Side-chain replacements in a minibinder against a peptidase C51 domain

The site on this peptidase C51 domain-containing protein from Sphingobacteriaceae poses a mixed chemical problem. Built largely from loops, it sets leucine, histidine and tryptophan side chains among exposed backbone groups and positively charged arginines. A binder has to cover nonpolar surface while accommodating the polar groups around it.

Target sequence: MKRYASSGVRERIVYIAVHEIGVREATGHNDGKRVEEYLAYTGLGKGHAWCAAFASWCYGQAGLAAPRNAWSPALFPMARRYTAQQIRQGTVRQADLFAIYSSSLQRINHVGMVLKKEGNWIVTVEGNVDNRVLCKRRPLATIYAFSNWLD

Starting minibinder, 71 residues: QRTLYEIFDEIQRQFERKARRGERRIRIIVYSPFPRNKKSELKTLHEREADYELLLFRVEGDRVEVELLVR

Co-folded model of the target and the binder:
Amino acid sequence: MKRYASSGVRERIVYIAVHEIGVREATGHNDGKRVEEYLAYTGLGKGHAWCAAFASWCYGQAGLAAPRNAWSPALFPMARRYTAQQIRQGTVRQADLFAIYSSSLQRINHVGMVLKKEGNWIVTVEGNVDNRVLCKRRPLATIYAFSNWLD
Amino acid sequence: QRTLYEIFDEIQRQFERKARRGERRIRIIVYSPFPRNKKSELKTLHEREADYELLLFRVEGDRVEVELLVR
Repeated sequence: MKRYASSGVRERIVYIAVHEIGVREATGHNDGKRVEEYLAYTGLGKGHAWCAAFASWCYGQAGLAAPRNAWSPALFPMARRYTAQQIRQGTVRQADLFAIYSSSLQRINHVGMVLKKEGNWIVTVEGNVDNRVLCKRRPLATIYAFSNWLD
Repeated sequence: QRTLYEIFDEIQRQFERKARRGERRIRIIVYSPFPRNKKSELKTLHEREADYELLLFRVEGDRVEVELLVR
């Protein structure tokens, strides 16, 4: 009889991320004790956008070596992206990462974490939104990509 | 002055174009002022990239030079 180890890890990652809800910047300039801890985990000091650093830090707190990068596009290598068919089939799972694309920057510029899928919506936990860690709901249609670092 | 991420983004774009053309050992030079004391952070971003190995990282004034080996 086998147990799926990735489910337990996924629950641990989500638990860690949810317990960070309410962490916020000290001055609004990508700073503050906890924010700087997220960035430092990825080798950066304060003053940089930190959504990818937050996602990386949550994975690291759960004992995973990867992802570990403050550059948002780096959390979505092609080999780890869900295909459109996989997304339609509802295979995205809690702790998976999602990307928002910026047309003005012509790249992924935001990363968040999936808590659960609810029909055509996802419930998320995200860093660097309104200068803090928060939970929100996003339409599935607004998501550019999902990545899986656990399976 | 350009931000850390703006300089890194330019280097990533040049890497992607050259790798797509089939180049395997890719040298990129960018001339761009950016915040003082951010050179080691820029190096860290390159060191953590999964798509290449950082073979050379040299910053002299506004000149950033990298040499990248496609994985």

All structures here are computed, and every change in binding is a prediction from the modelled interface, not a measurement.

In the starting design, which is the initial lead, the binder's first helix lies against target L44, H48 and W71 and extends towards L105, Q106 and R107. Its second helix meets the target loop around G45 and reaches T42 and R68. Each trial modifies the current lead and is compared with it.

1. Binder E41->D is evaluated for its effect on binding, and the prediction is strongly unfavorable. In the second helix, E41 rests against target L44 and H48 and hydrogen-bonds to H48 and the G45 backbone. The variant has no reliable modelled placement. Aspartate keeps the charge but is a methylene shorter, so it may fall short of these partners.

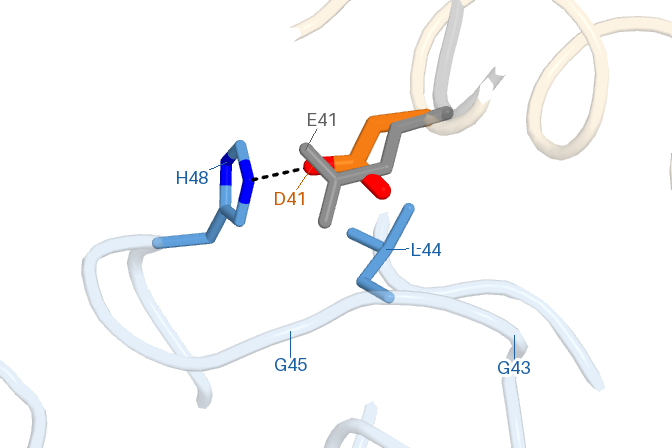
Binder E41->D near target L44, G45 and H48, with the old side chain gray, the new one orange and target residues blue. In every panel, a dashed line is a polar contact in that particular model; the text follows the consensus of the predictions, so the two can differ.

2. Against the target, the binder's D9->L form is predicted to perform far worse than the current lead. D9, in the first helix, touches target W71 and forms a salt bridge with R107. Leucine puts an uncharged, larger group beside that arginine, and the model finds no convincing complex.

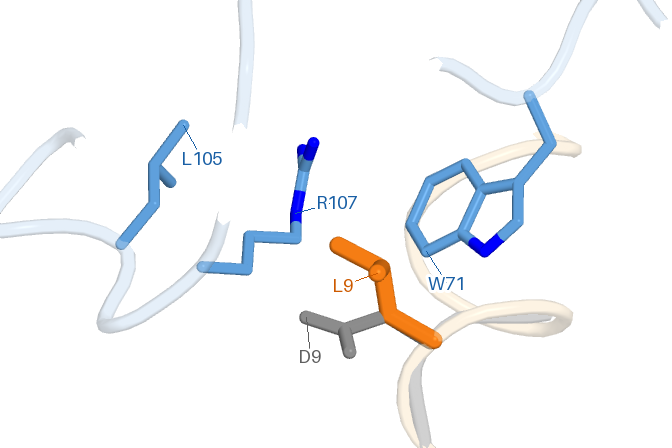
Binder D9->L, superposed on the earlier pose, beside target W71, L105 and R107.

3. Binder E41->Y is expected to weaken binding greatly. The docking becomes uncertain. A bulky, neutral phenol probably cannot reproduce the way glutamate meets target G45 and H48.

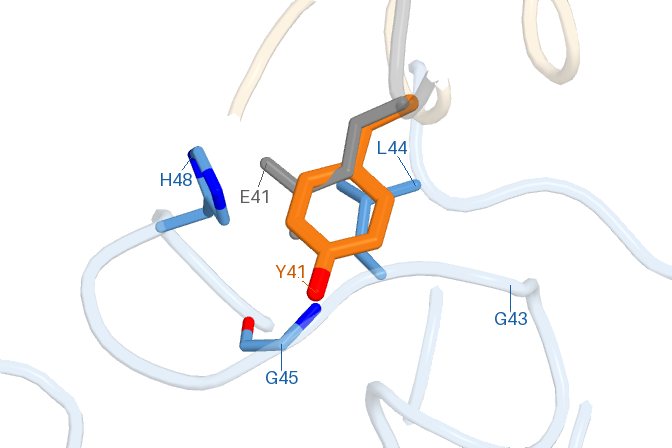
Binder E41->Y, overlaid on the earlier pose, with target L44, G45 and H48.

4. For binder Y5->N with T44->V, the computed verdict is strongly unfavorable. Y5, in the first helix, sits among target L44, H48, A49 and W71 and hydrogen-bonds to the backbone of A49 and A70. Binder T44, in the second helix, only grazes target T42 and G43. No dependable pose emerges; losing the ring is a plausible cause, but the replacements are not separated.

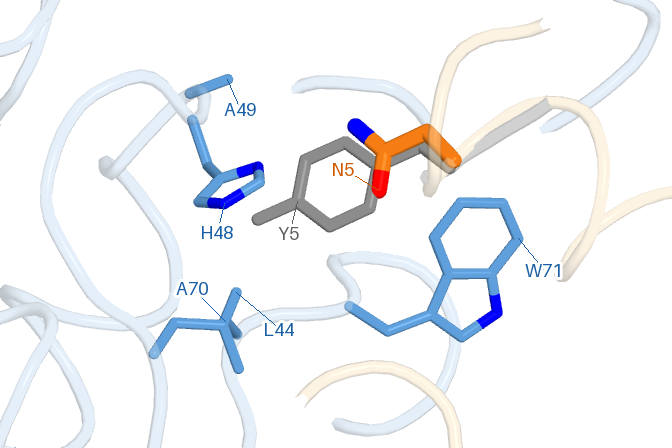
Binder Y5->N, placed on the earlier pose, among target L44, H48, A49, A70 and W71.

5. The binder carrying E41->H and R48->K performs far worse than the current lead in the model. R48, in the second helix, hydrogen-bonds to the backbone of target Y41 and T42 and lies against R68 despite their like charges. Lysine offers fewer hydrogen-bond donors and histidine removes the carboxylate, so either could underlie the unresolved placement.

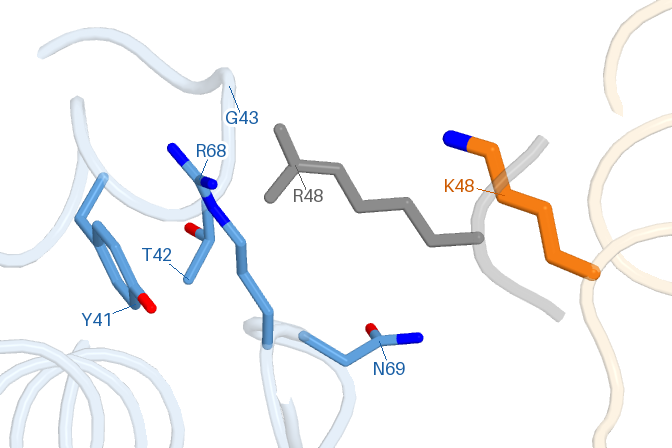
Binder R48->K near target Y41, T42 and R68.

6. Binder Y5->I together with L45->K is expected to reduce binding sharply. Isoleucine replaces a flat ring with a branched chain, while lysine brings charge to a second-helix position that touches target L44. Both may disturb the nonpolar contact, and without a credible pose neither can be singled out.

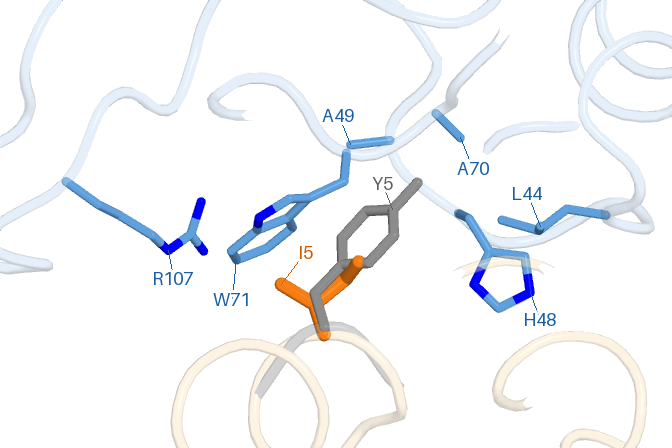
Binder Y5->I, superposed on the earlier pose, with target L44, H48, A49 and W71.

7. The predicted effect of binder Y5->F is strongly favorable. Phenylalanine keeps the contacts with target L44, H48 and W71 and now lies against A70, while the hydrogen bonds to the A49 and A70 backbone disappear. The ring may seat better without a hydroxyl that must shed water to enter. This variant becomes the current lead.

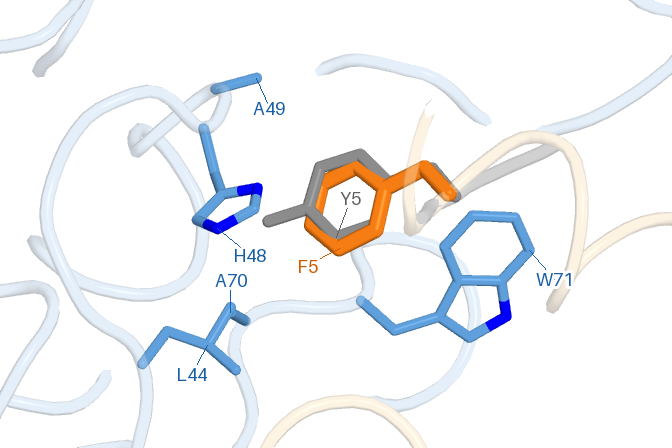
Binder Y5->F among target L44, H48, A49, A70 and W71.

8. The binder's D9->G form is modelled to perform on a par with the current lead. Glycine scarcely reaches target W71 and forfeits the R107 salt bridge. Binder R13 also loses its hydrogen bond to the target's L105 backbone, but no longer sits near the like charge of R107. The salt bridge thus appears dispensable here, suggesting that leucine's difficulty involves its bulk or nonpolar character. The lead keeps D9.

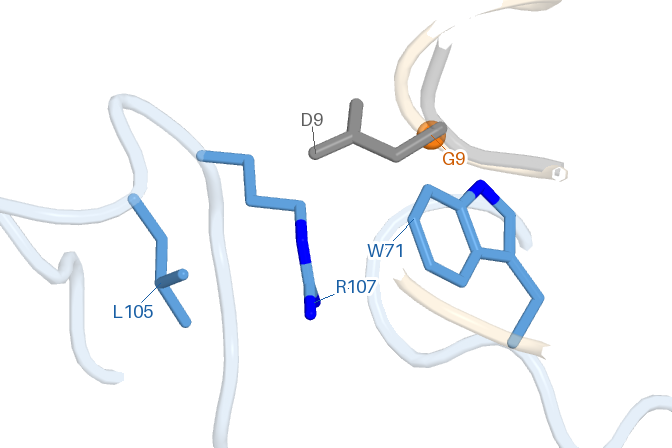
Binder D9->G beside target W71, L105 and R107.

9. Binder F5->D with D9->V is expected to impair binding severely. Aspartate brings charge to the ring's largely nonpolar seat by target L44 and W71, and valine puts a branched hydrocarbon near R107. Either might explain why the model cannot settle on a complex.

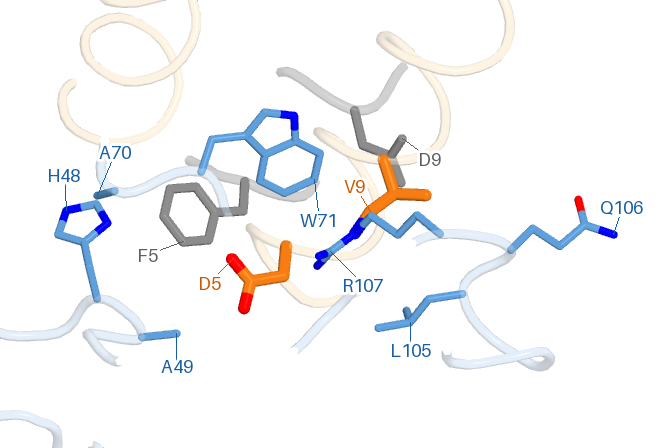
Binder F5->D and D9->V with target H48, A49, A70, W71 and R107.

10. For binder D9->Q with R48->E, the prediction is strongly unfavorable. In the current lead, binder R48 hydrogen-bonds to the backbone of target T42 and R68. Glutamate might complement R68 in charge, but it cannot donate to backbone carbonyls, and glutamine lengthens and neutralizes position 9. The pose is uncertain and the cause cannot be assigned.

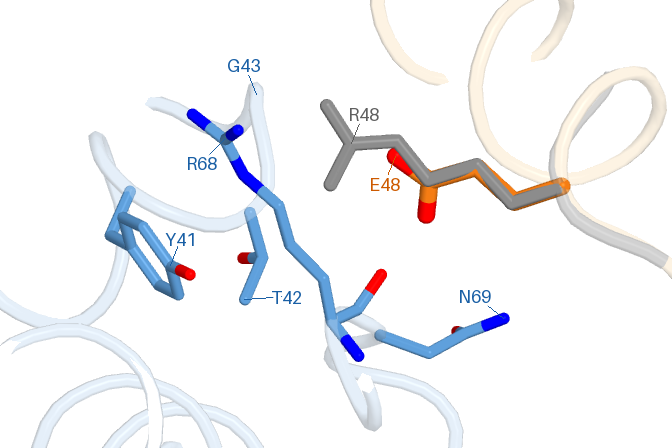
Binder R48->E, overlaid on the earlier pose, near target T42, R68 and N69.

11. The binder's T44->N form is predicted to perform about as well as the current lead. Like threonine, asparagine only brushes target T42 and G43, as befits a peripheral position. Binder F5 gains contact with target A49 without evident benefit, and the replacement is not retained.

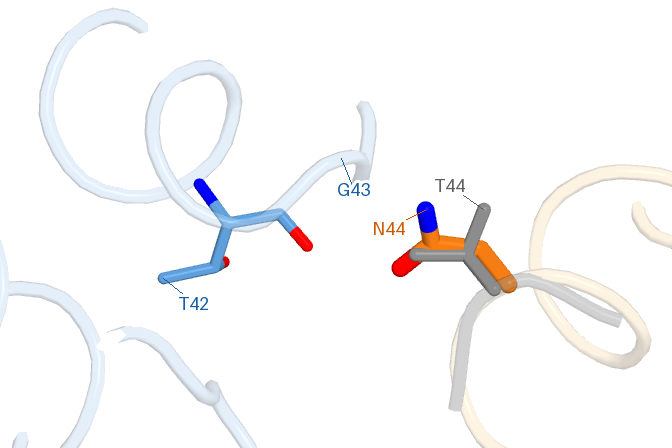
Binder T44->N beside target T42 and G43.

12. Binder R13->E is expected to weaken binding substantially. In the first helix, R13 hydrogen-bonds to the target's L105 backbone near R107. Glutamate makes no lasting target contact despite its opposite charge to R107, although binder D9 now lies against that arginine. Trial 8 loses the same hydrogen bond without apparent cost, so the contacts do not fully explain this result.

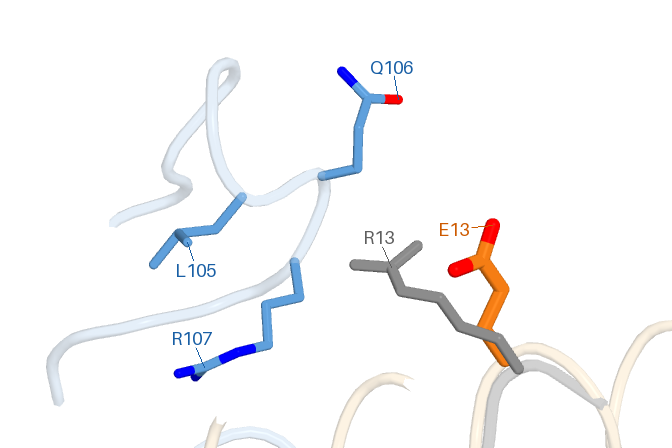
Binder R13->E near target L105, Q106 and R107.

13. Binder D9->E combined with E41->K receives a strongly unfavorable prediction. Position 9 keeps its charge but grows longer, while position 41 reverses charge and can no longer accept hydrogen bonds at target G45 and H48. No trustworthy pose results. The reversal is a likely contributor, though it is not tested alone.

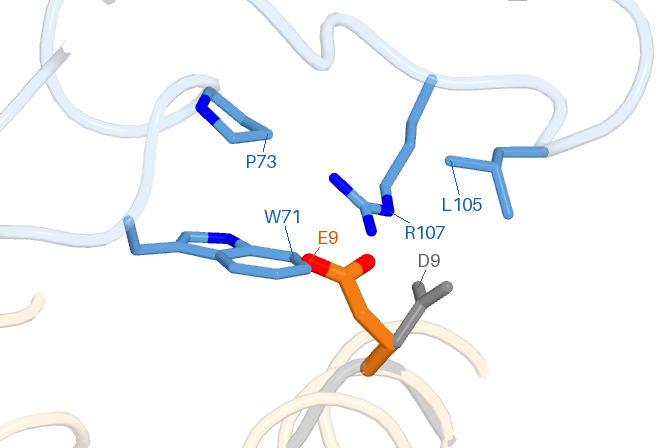
Binder D9->E, placed on the earlier pose, with target W71, L105 and R107.

14. The binder's D9->I form is computed to perform far worse than the current lead. As with leucine, no clear binding mode replaces the one in which aspartate meets target W71 and R107. Since glycine is tolerated, a bulky hydrocarbon here seems more disruptive than having no side chain.

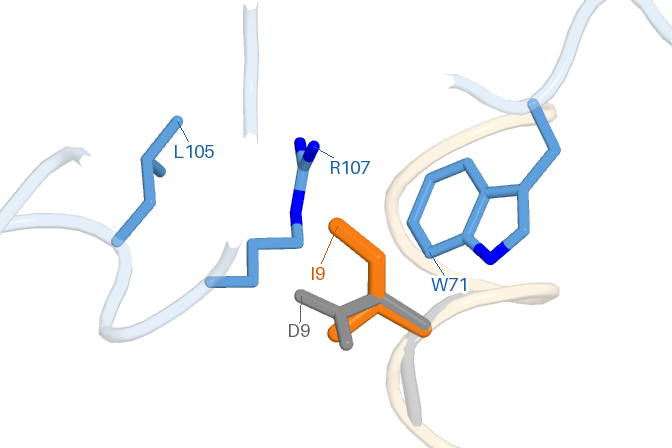
Binder D9->I, superposed on the earlier pose, beside target W71, L105 and R107.

15. Binder E41->N is expected to lower affinity greatly. Asparagine can form hydrogen bonds, but it is shorter than glutamate and neutral, and may be unable to span target G45 and H48. The placement is again unreliable.

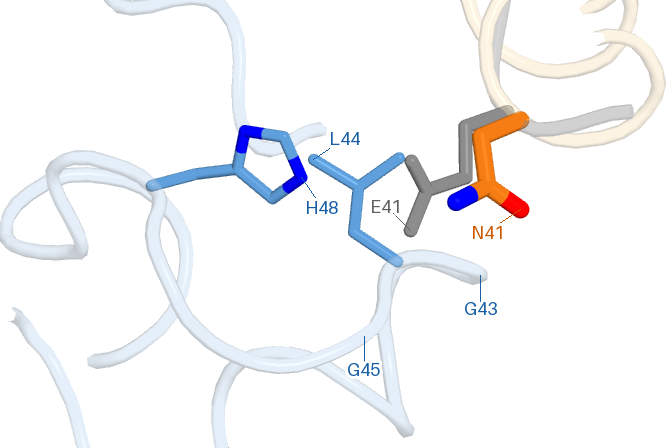
Binder E41->N, overlaid on the earlier pose, near target L44, G45 and H48.

16. For binder E41->I, the computed effect is strongly unfavorable. Isoleucine could in principle cover target L44, but it offers no polar group to G45 or H48, and the complex is left undefined. Taken together, the variants at this position suggest a need for both the reach and the carboxylate of glutamate.

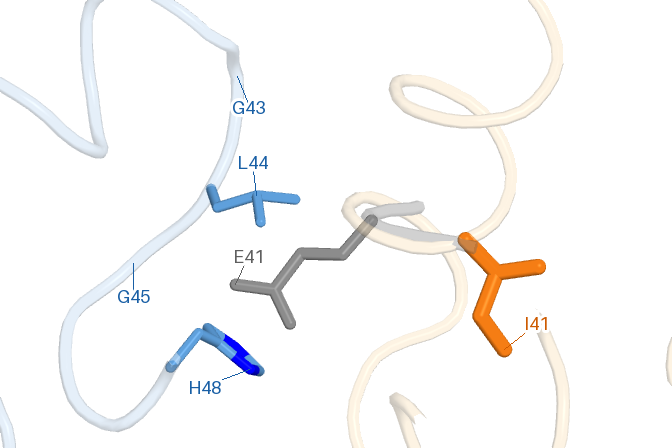
Binder E41->I, placed on the earlier pose, with target L44, G45 and H48.

17. The binder's E49->Q form is predicted to perform better than the current lead. This loop residue, just beyond the second helix, only skims target N69, W71 and A74 in either form. Elsewhere, binder Q12 gains contact with target W71, and binder R48 gains a backbone hydrogen bond with target N69. Removing the charge may let this edge settle closer. The variant becomes the current lead.

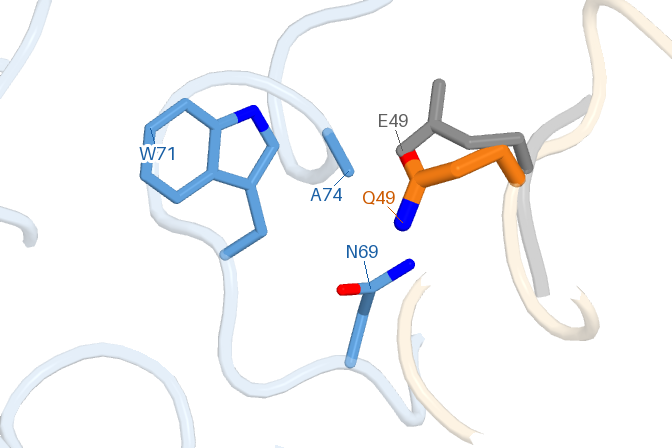
Binder E49->Q near target N69, W71 and A74.

18. Binder T44->A with Y52->F is expected to improve binding. Alanine rests on target G43 as threonine does, position 52 in the second strand has no persistent target contact in either form, and binder Q12 loses its contact with target W71. These contacts do not explain the gain. Alanine may stabilize the helix, but neither replacement can be credited alone. Both are carried forward.

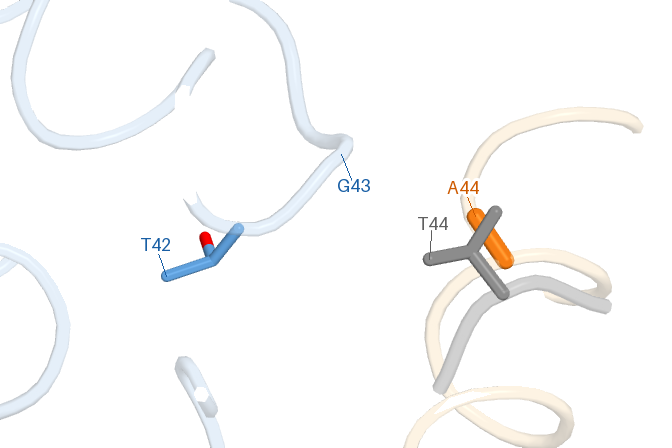
Binder T44->A beside target T42 and G43.

The best design overall carries Y5->F, T44->A, E49->Q and Y52->F. It is predicted to bind far better than the starting design, with a confidently modelled interface.

Final sequence: QRTLFEIFDEIQRQFERKARRGERRIRIIVYSPFPRNKKSELKALHERQADFELLLFRVEGDRVEVELLVR

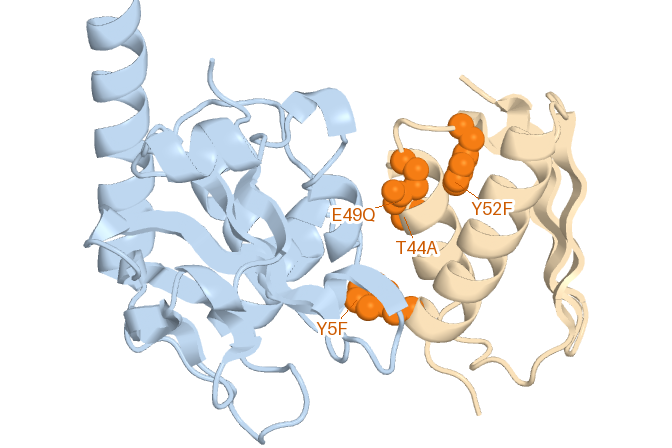
The whole final complex, with the target pale blue, the binder pale orange and side chains that differ from the start as orange spheres.

For this target, the predictions favor a nonpolar aromatic ring at binder position 5, with phenylalanine preferred to tyrosine. Together with binder L4 and F8, it covers the surface around target L44, H48 and W71. They also favor glutamate at binder position 41, hydrogen-bonded to target H48 and the G45 backbone; every alternative tried there fares far worse. Binder position 9 suits aspartate, paired with target R107, and tolerates glycine, but bulky hydrocarbons are best avoided.

Binder R13 and R48 both engage target backbone and seem worth keeping despite nearby positive charges, although R48 is only replaced alongside other residues. At the rim, the predictions favor neutral glutamine at binder position 49, which hydrogen-bonds to target N69 in the final model, and support A44 and F52 as a pair. They give no support to adding acidic residues simply because a target arginine lies nearby.